Student: How does a binder grip a site where a strand's polar backbone runs between greasy side chains and charged ones? The target is the gliding motility lipoprotein GldD from Flavobacteriales: MNKPLGMGLALLCAFAFVSGCDDPPVPKPRGYHRIDLPAFEYATYAHPCGISFEVPVYSKIERIARDAPETDVCWFNCAVPRFSAKVHCTLMRVDDEAQFVALVEDAHQMVFSHEIQAAGIRTQQFDFPERKVSGVLYNLQGPVASPIQFFATDSTAHFLRGSLYFDHAPNPDSLRPSLAHIEKDIVNLIETLVWTE

The starting minibinder is: MSRIPRLEESFDELRRKQDEILEELLAEAEAEGNEVLVERLRAVLDGEEEYEVEGYRVTRRVEPIRESERGGRWITIVVEIEKLEEQ

Predicted complex (target, then binder):
């Protein structure tokens, strides 16, 4: 199976899926009520594709068909319904240095290919040597489609990529998010990530 | 290749990759004739951490290394490009 160099870009594009459009039934708060953010509570999720990590107790893992047998690629989403958001995740198995370099370059290029549109980019490099987890977390400010993106790798066999998307494009002020809260959830995912094979 | 990069080597690599993207933006700004943005991107690529002038403010800064209680480290580089035409 020789799909290493084109896989990063093609896989990100392949995340375009059909989603249902539902009206939310719950009334919105009114007046001076503050918006309640959930507590930071996590549970361990072990994915059959050979990784485990902590996710918020209010999140839901959506496994995507074809995440196993015919390819070296595993797709899943970490859905966060209360924020109308999902982290689109791709785990790839890789076995040579050129492929790892290409995947890192693809991830970087996807973040910075529209940098003029972003008001700022916060780039956070991380390294957890005992678990062999290293990578980059990107936080993009401004009118961007995916304001938080990351990759994590052991540089030998695994490349995990995640991109945060919202289900629709609501008023930016009413979305005044939650990005800090979601970022902390993603940071905890990274800090608990284990390659289980 | 199975070597895991040291943190310092990974930081230098990240900075080089940011420089590559800033150079691509510089080339786009040159092609569009945006002389103010060209000047600001060149200043940041030459090592200025903050360059504020009429039209655009371009900054790059490195935050202190943050240690994790889970045995790892975070290095943060912030790049901001702010168009000032509304000021």
């Amino acid at each position: 199976m020789n799909k290493p160099l084109g896989m990063g870009l093609a896989l990100l594009c392949a995340f375009a899926f059909v989603s249902g459009c539902d009206d939310p039934p719950v009334p919105k708060p009114r007046g001076y009520h503050r918006i309640d953010l959930p507590a930071f509570e996590y549970a361990t999720y072990a994915h059959p594709c050979g990784i485990s990590f902590e996710v918020p107790v209010y999140s839901k893992i959506e496994r995507i068909a074809r995440d196993a047998p015919e390819t070296d690629v595993c797709w899943f989403n970490c859905a966060v319904p209360r924020f109308s958001a999902k982290v689109h995740c791709t785990l790839m198995r890789v076995d040579d240095e050129a492929q790892f370099v290409a995947l890192v370059e693809d991830a970087h290029q996807m973040v910075f290919s529209h940098e003029i549109q972003a008001a700022g980019i916060r780039t956070q490099q991380f390294d957890f040597p005992e678990r062999k987890v290293s990578g980059v977390l990107y936080n993009l400010q401004g009118p961007v489609a995916s304001p938080i993106q990351f990759f994590a790798t052991d540089s030998t066999a695994h490349f995990l990529r995640g991109s945060l998307y919202f289900d629709h494009a609501p008023n930016p002020d009413s979305l005044r998010p939650s990005l800090a809260h979601i970022e902390k959830d993603i940071v905890n995912l990274i800090e608990t990530l284990v390659w289980t094979e | 290749m199975s070597r895991i990069p040291r943190l310092e080597e990974s930081f230098d690599e990240l900075r080089r990759k940011q420089d590559e993207i800033l150079e691509e933006l510089l080339a786009e700004a040159e092609a569009e004739g945006n002389e103010v943005l060209v000047e600001r991107l060149r200043a940041v690529l030459d090592g200025e951490e903050e360059y504020e002038v009429e039209g655009y403010r371009v900054t790059r800064r490195v935050e202190p290394i943050r240690e994790s209680e889970r045995g790892g480290r975070w290095i943060t580089i912030v790049v901001e490009i702010e168009k000032l035409e509304e000021q």

Tutor: It must make up for the water it displaces, pairing polar groups as it covers nonpolar ones. Here its fourth strand pairs with target residues A119 to D127, and its first helix lies alongside. Every structure and binding effect we discuss is computed, not measured.

Student: Round 1 makes P5V/Q18L/L25E/R70L in the binder. Is it worse than the start?

Tutor: Yes, it is predicted to bind worse, so the start remains the working design. The first helix loses Q18's hydrogen bond to target T123 and L25's packing against target E115 and I116. Loop residue 70 keeps target E191 but loses T192, while position 5 makes no lasting contact either way. The binder also shifts, further obscuring the cause.

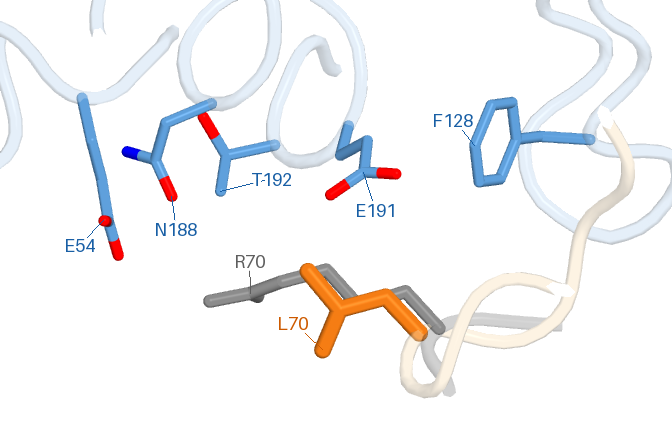
R70L near target F128, E191 and T192, with the old side chain gray, the new orange and target residues blue. Only one of the repeated predictions is pictured each time, with dashes for its possible hydrogen bonds; only those that persist from model to model count as bonds in the text.

Student: Which way does affinity move with E24Y/S68Y?

Tutor: Downward, by prediction. S68, on the binder's third strand, rests against target F128 and hydrogen-bonds to E191; helix residue E24 has no regular partner. Tyrosine may crowd position 68, but the mutant cannot be placed reliably.

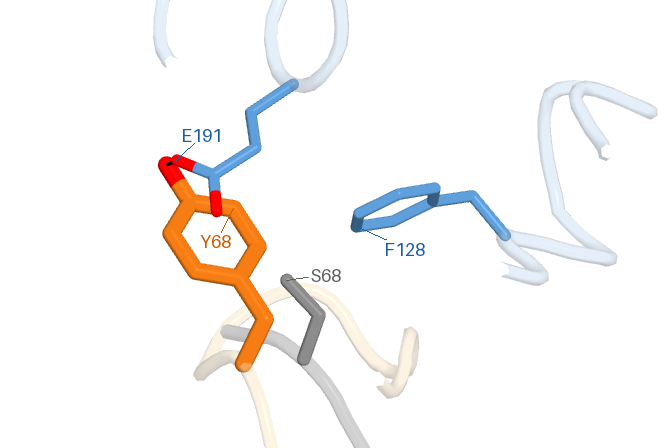
S68Y with target F128 and E191.

Student: What does K17S/G72E do to binding strength?

Tutor: Predicted strength falls sharply. Serine cannot make the helix's salt bridge from K17 to target E105, and glutamate at the start of the fourth strand might repel target D127. Both are inferences, since the new arrangement is uncertain.

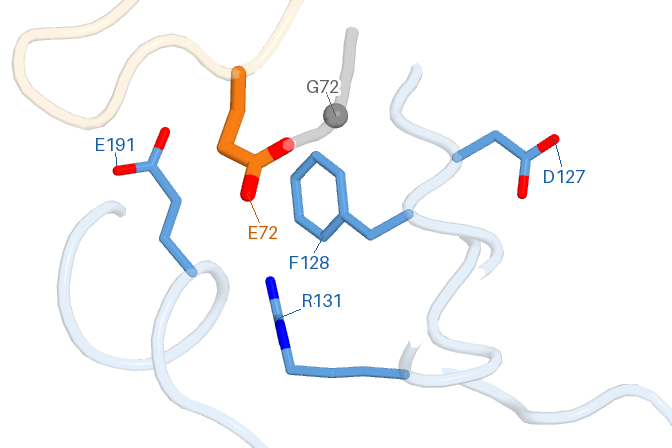
G72E with target D127, F128, R131 and E191.

Student: Is the binder worse after S10Q/E24T?

Tutor: No, it is expected to bind about the same. In the helix, Q10 turns a glancing contact with target Q125 into a hydrogen bond, and position 24 stays uninvolved. An exposed hydrogen bond may merely replace one with water. Neither mutation is kept.

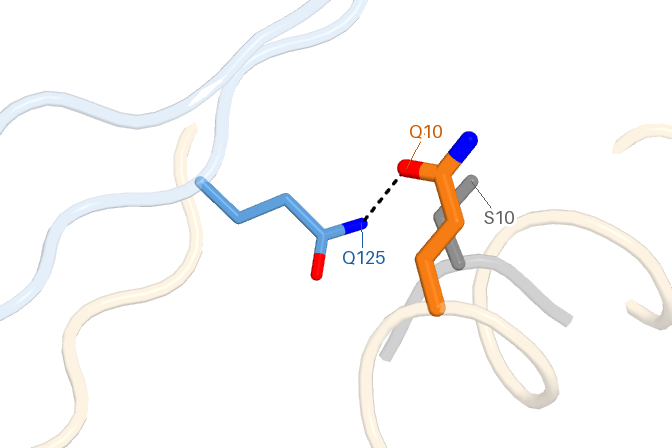
S10Q with target Q125.

Student: Where does S10Q/L25K/S68H/W74M take affinity?

Tutor: Far downward in the prediction, with no trustworthy placement. Binder W74, on the fourth strand, nestles among target F126, F128, L137, V187 and I190 and hydrogen-bonds to E191. Methionine lacks both the broad ring and its NH donor, making it a suspect, though the other mutations may contribute.

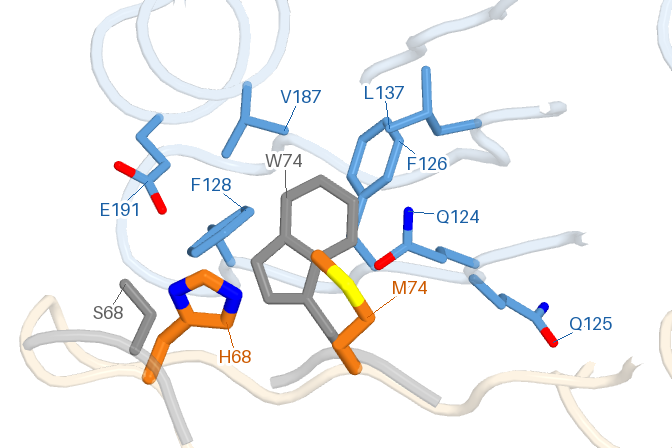
W74M/S68H with target F126, F128, L137, V187 and E191.

Student: What is the impact of L7F/E13V/Q18F/V79L?

Tutor: Computed binding strength increases, and this becomes the working design. On the helix, F7 lies against target Q125, F126 and D127, where leucine only grazed. F18 trades a hydrogen bond for packing on target F112, I121 and T123. V13 brushes target H108, and strand residue 79 keeps its backbone bond to target I121. The rings plausibly bury more surface, but no mutation is tested alone.

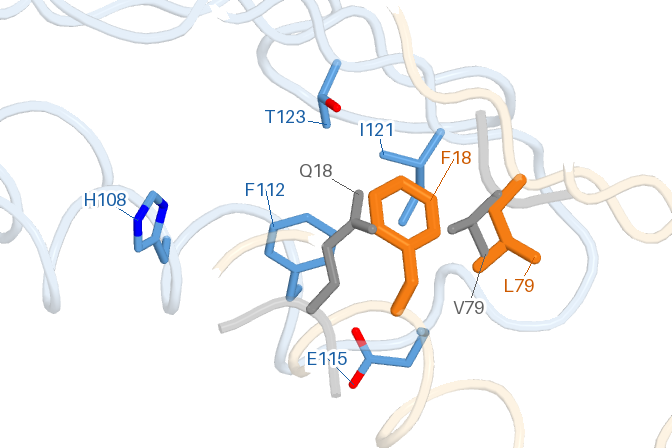
Q18F/V79L with target F112, I121 and T123.

Student: Does R70L/I75V bind worse than this working design?

Tutor: No, predicted binding is similar, and the pair is dropped. Leucine still touches target E191, and position 75 bonds to target Q125 through its backbone, which valine preserves.

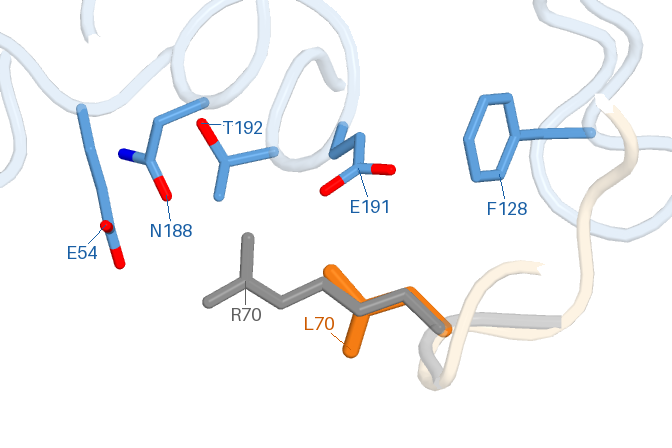
R70L with target F128, E191 and T192.

Student: Which way does affinity go with S68T/R70L?

Tutor: Modelled affinity goes down. T68 loses the hydrogen bond to target E191 and only skims F128, while L70 loses contact. Since R70L was tolerated in round 7, threonine's extra methyl group is the likelier problem.

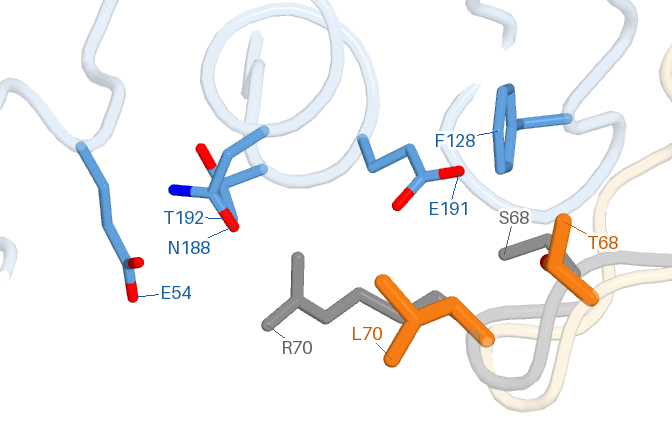
S68T/R70L with target F128, E191 and T192.

Student: How does S2R/F7L/G72R/R73K affect binding strength?

Tutor: It is predicted to decrease. The binder shifts, loop residue 2 leaves target E97, and L7 retains only target Q125. R72 reaches target F128 and E191 but approaches the like charge of target R131. K73 loses the backbone bond to target D127, and S68 comes off target F128. Replacing glycine may disturb this end of the strand pairing.

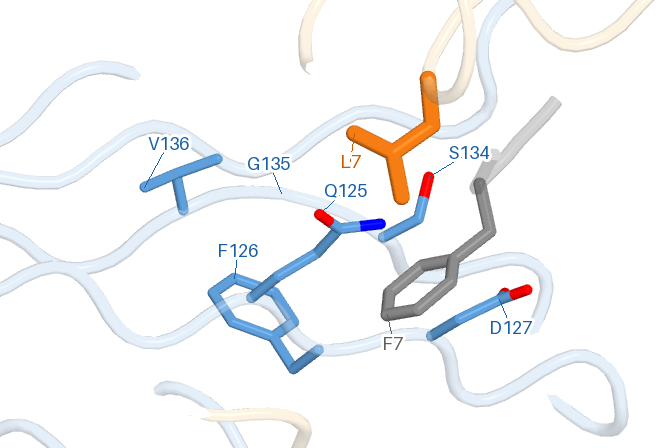
F7L with target Q125, F126 and D127, the old binder overlaid on the new pose.

Student: Is V13H/I75S a worse binder?

Tutor: No, it is modelled as about equal and is not kept. Helix residue 13 exchanges a light touch on target H108 for a hydrogen bond to E105. S75 maintains the backbone bond to target Q125, suggesting that its side chain matters little.

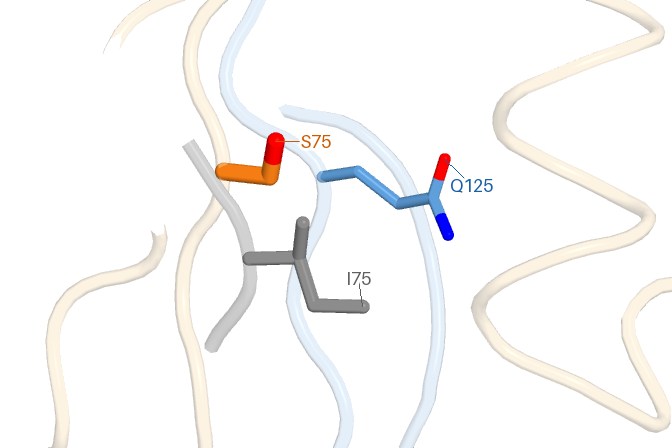
I75S with target Q125.

Student: Where does affinity move with F7H/I21S/I75K/I77Q?

Tutor: Predicted affinity stays put, as does the working design. H7 holds target Q125 but releases F126 and D127, and helix residue 21 leaves target F112. Strand positions 75 and 77 keep their backbone bonds. New packing by binder F11 on target T123 and Q125 may offset the losses.

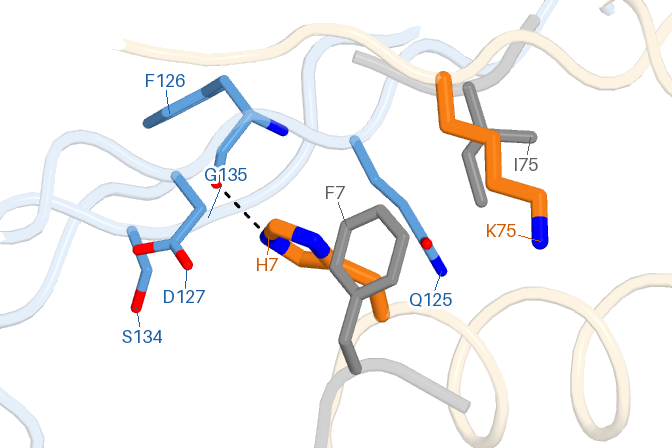
F7H/I75K with target Q125, F126 and D127, the old binder overlaid on the new pose.

Student: What effect does S2R/I77T have?

Tutor: Computed binding strength is essentially unaffected, so neither is adopted. R2 gives up target E97, apparently a dispensable contact, and T77 still pairs with the backbone of target T123.

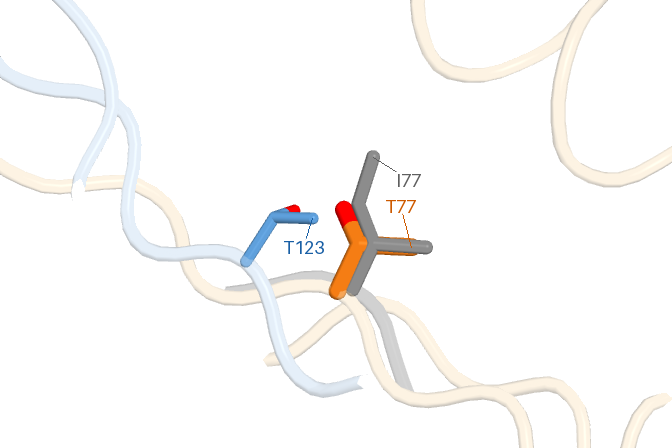
I77T with target T123, the old binder overlaid on the new pose.

Student: Is the binder worse with I77Q/V78I?

Tutor: No, it is predicted to bind far better, and both mutations join the working design. The contacts do not explain why: Q77 keeps the backbone bond to target T123, and its strand neighbor I78 rests on target R122 as valine did. Binder R73 gains a salt bridge to target D127, but that also appeared in rounds 7, 8 and 10 without improvement. Isoleucine may cover more of the target arginine's hydrocarbon stem, though V78I is never tested alone.

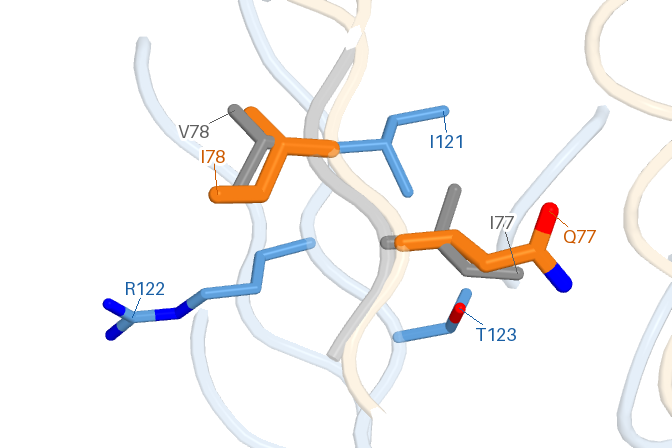
I77Q/V78I with target I121, R122 and T123.

Student: In which direction does F18L/G72N/R73K/I81L move affinity?

Tutor: Steeply downward, by prediction. L18 keeps target F112 but loses I121 and T123. K73 loses both backbone bond and salt bridge to target D127. N72 settles on target F128 and E191 while binder S68 loses its packing, echoing round 9. At the strand's other end, L81 adds contact with target I116, evidently too little to compensate.

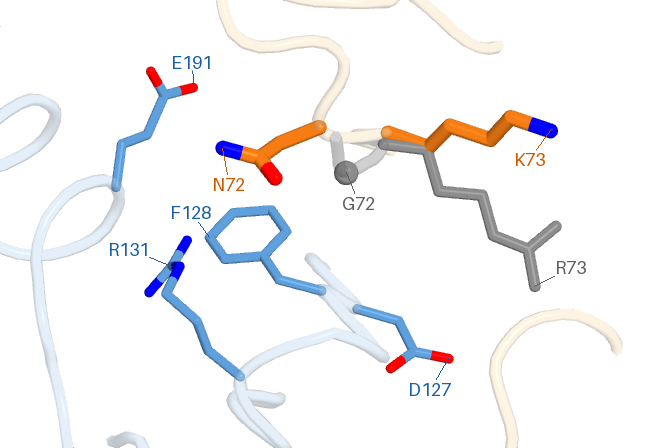
G72N/R73K with target D127, F128, R131 and E191.

Student: What does S10E/V36E do to binding strength?

Tutor: Expected strength hardly changes, and the working design stands. E10 hydrogen-bonds to target H108 and leans on Q125, another polar gain without apparent benefit. Position 36, in the binder's second helix, stays out of the interface.

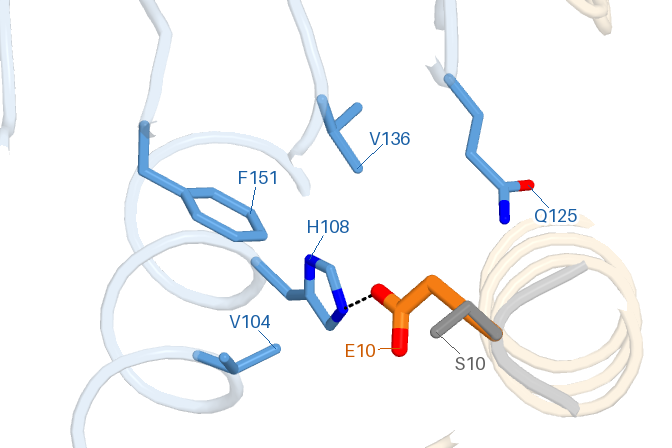
S10E with target H108, Q125 and V136.

Student: Does R3L/F11M/K17E/I75M make a worse binder?

Tutor: Yes, a much worse one in the prediction. E17 loses the salt bridge to target E105 and may repel it. Loop residue 3 loses faint contacts with target E97 and V101. At target Q125, M11 replaces a hydrogen bond with packing, and M75 keeps only its backbone bond. The binder shifts, taking I4 off target F100 and L14 off target V136. Charge reversal is a plausible cause, but is not isolated.

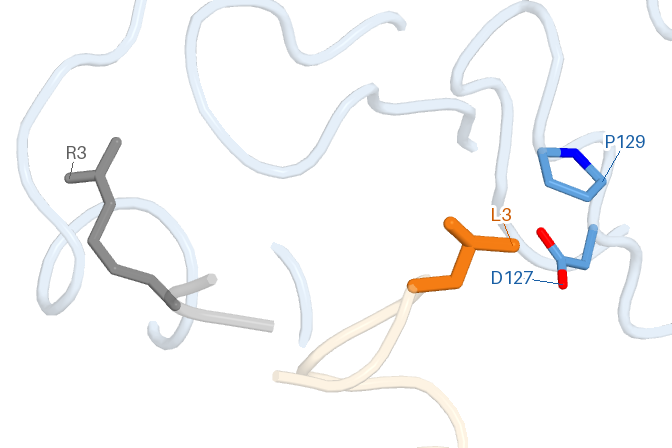
R3L with target D127 and P129, the old binder overlaid on the new pose.

Student: Which way does affinity move with Q77H/E80S?

Tutor: Downward, as modelled. H77 retains the backbone bond to target T123. Further along the strand, S80 bonds to the backbone of target A119 but gives up glutamate's packing on target G120 and Q141 and its hydrogen bond to the latter. Serine may be too short, though histidine could also contribute.

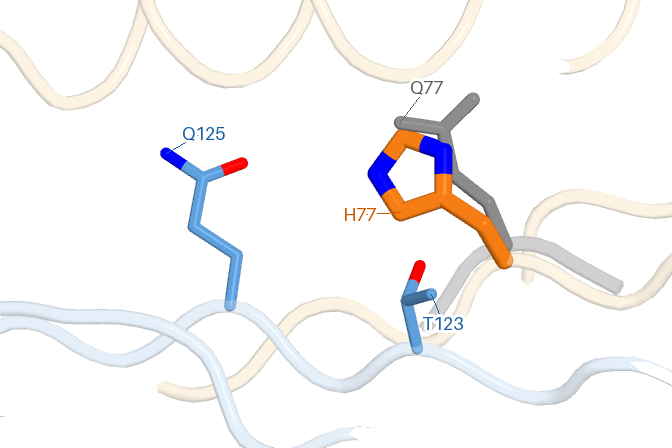
Q77H with target T123 and Q125, the old binder overlaid on the new pose.

Student: Which design is best overall?

Tutor: The one from round 13, carrying L7F/E13V/Q18F/I77Q/V78I/V79L. It has a confidently modelled interface and is predicted to bind far better than the start: MSRIPRFEESFDVLRRKFDEILEELLAEAEAEGNEVLVERLRAVLDGEEEYEVEGYRVTRRVEPIRESERGGRWITQILEIEKLEEQ

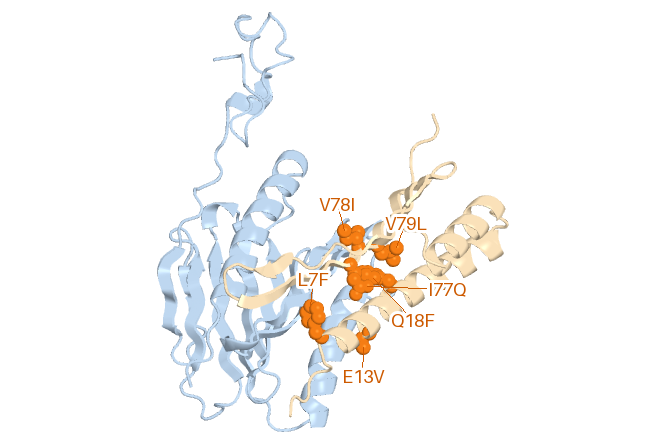
The final complex, with the target pale blue, the binder pale orange and side chains that differ from the start as orange spheres.

Student: So what does this target want from a binder?

Tutor: The predictions favor a strand whose backbone pairs with the target at binder positions 73, 75, 77, 79 and 81, with some side-chain freedom at 75 and 77. Along it, they favor W74 in the hydrophobic pocket, Q77 together with I78, and E80 reaching target Q141. On the helix, they favor aromatic rings at 18 and, less strictly, 7, plus a positive K17 facing target E105. Beside target F128 and E191, they favor small S68 and the G72 and R73 pair.

They argue against enlarging 68 or 72, shrinking 74 or removing the positive charge at 17, and extra hydrogen bonds from 10 or 13 bring no evident gain. Because the mutations come in groups, each preference remains an inference.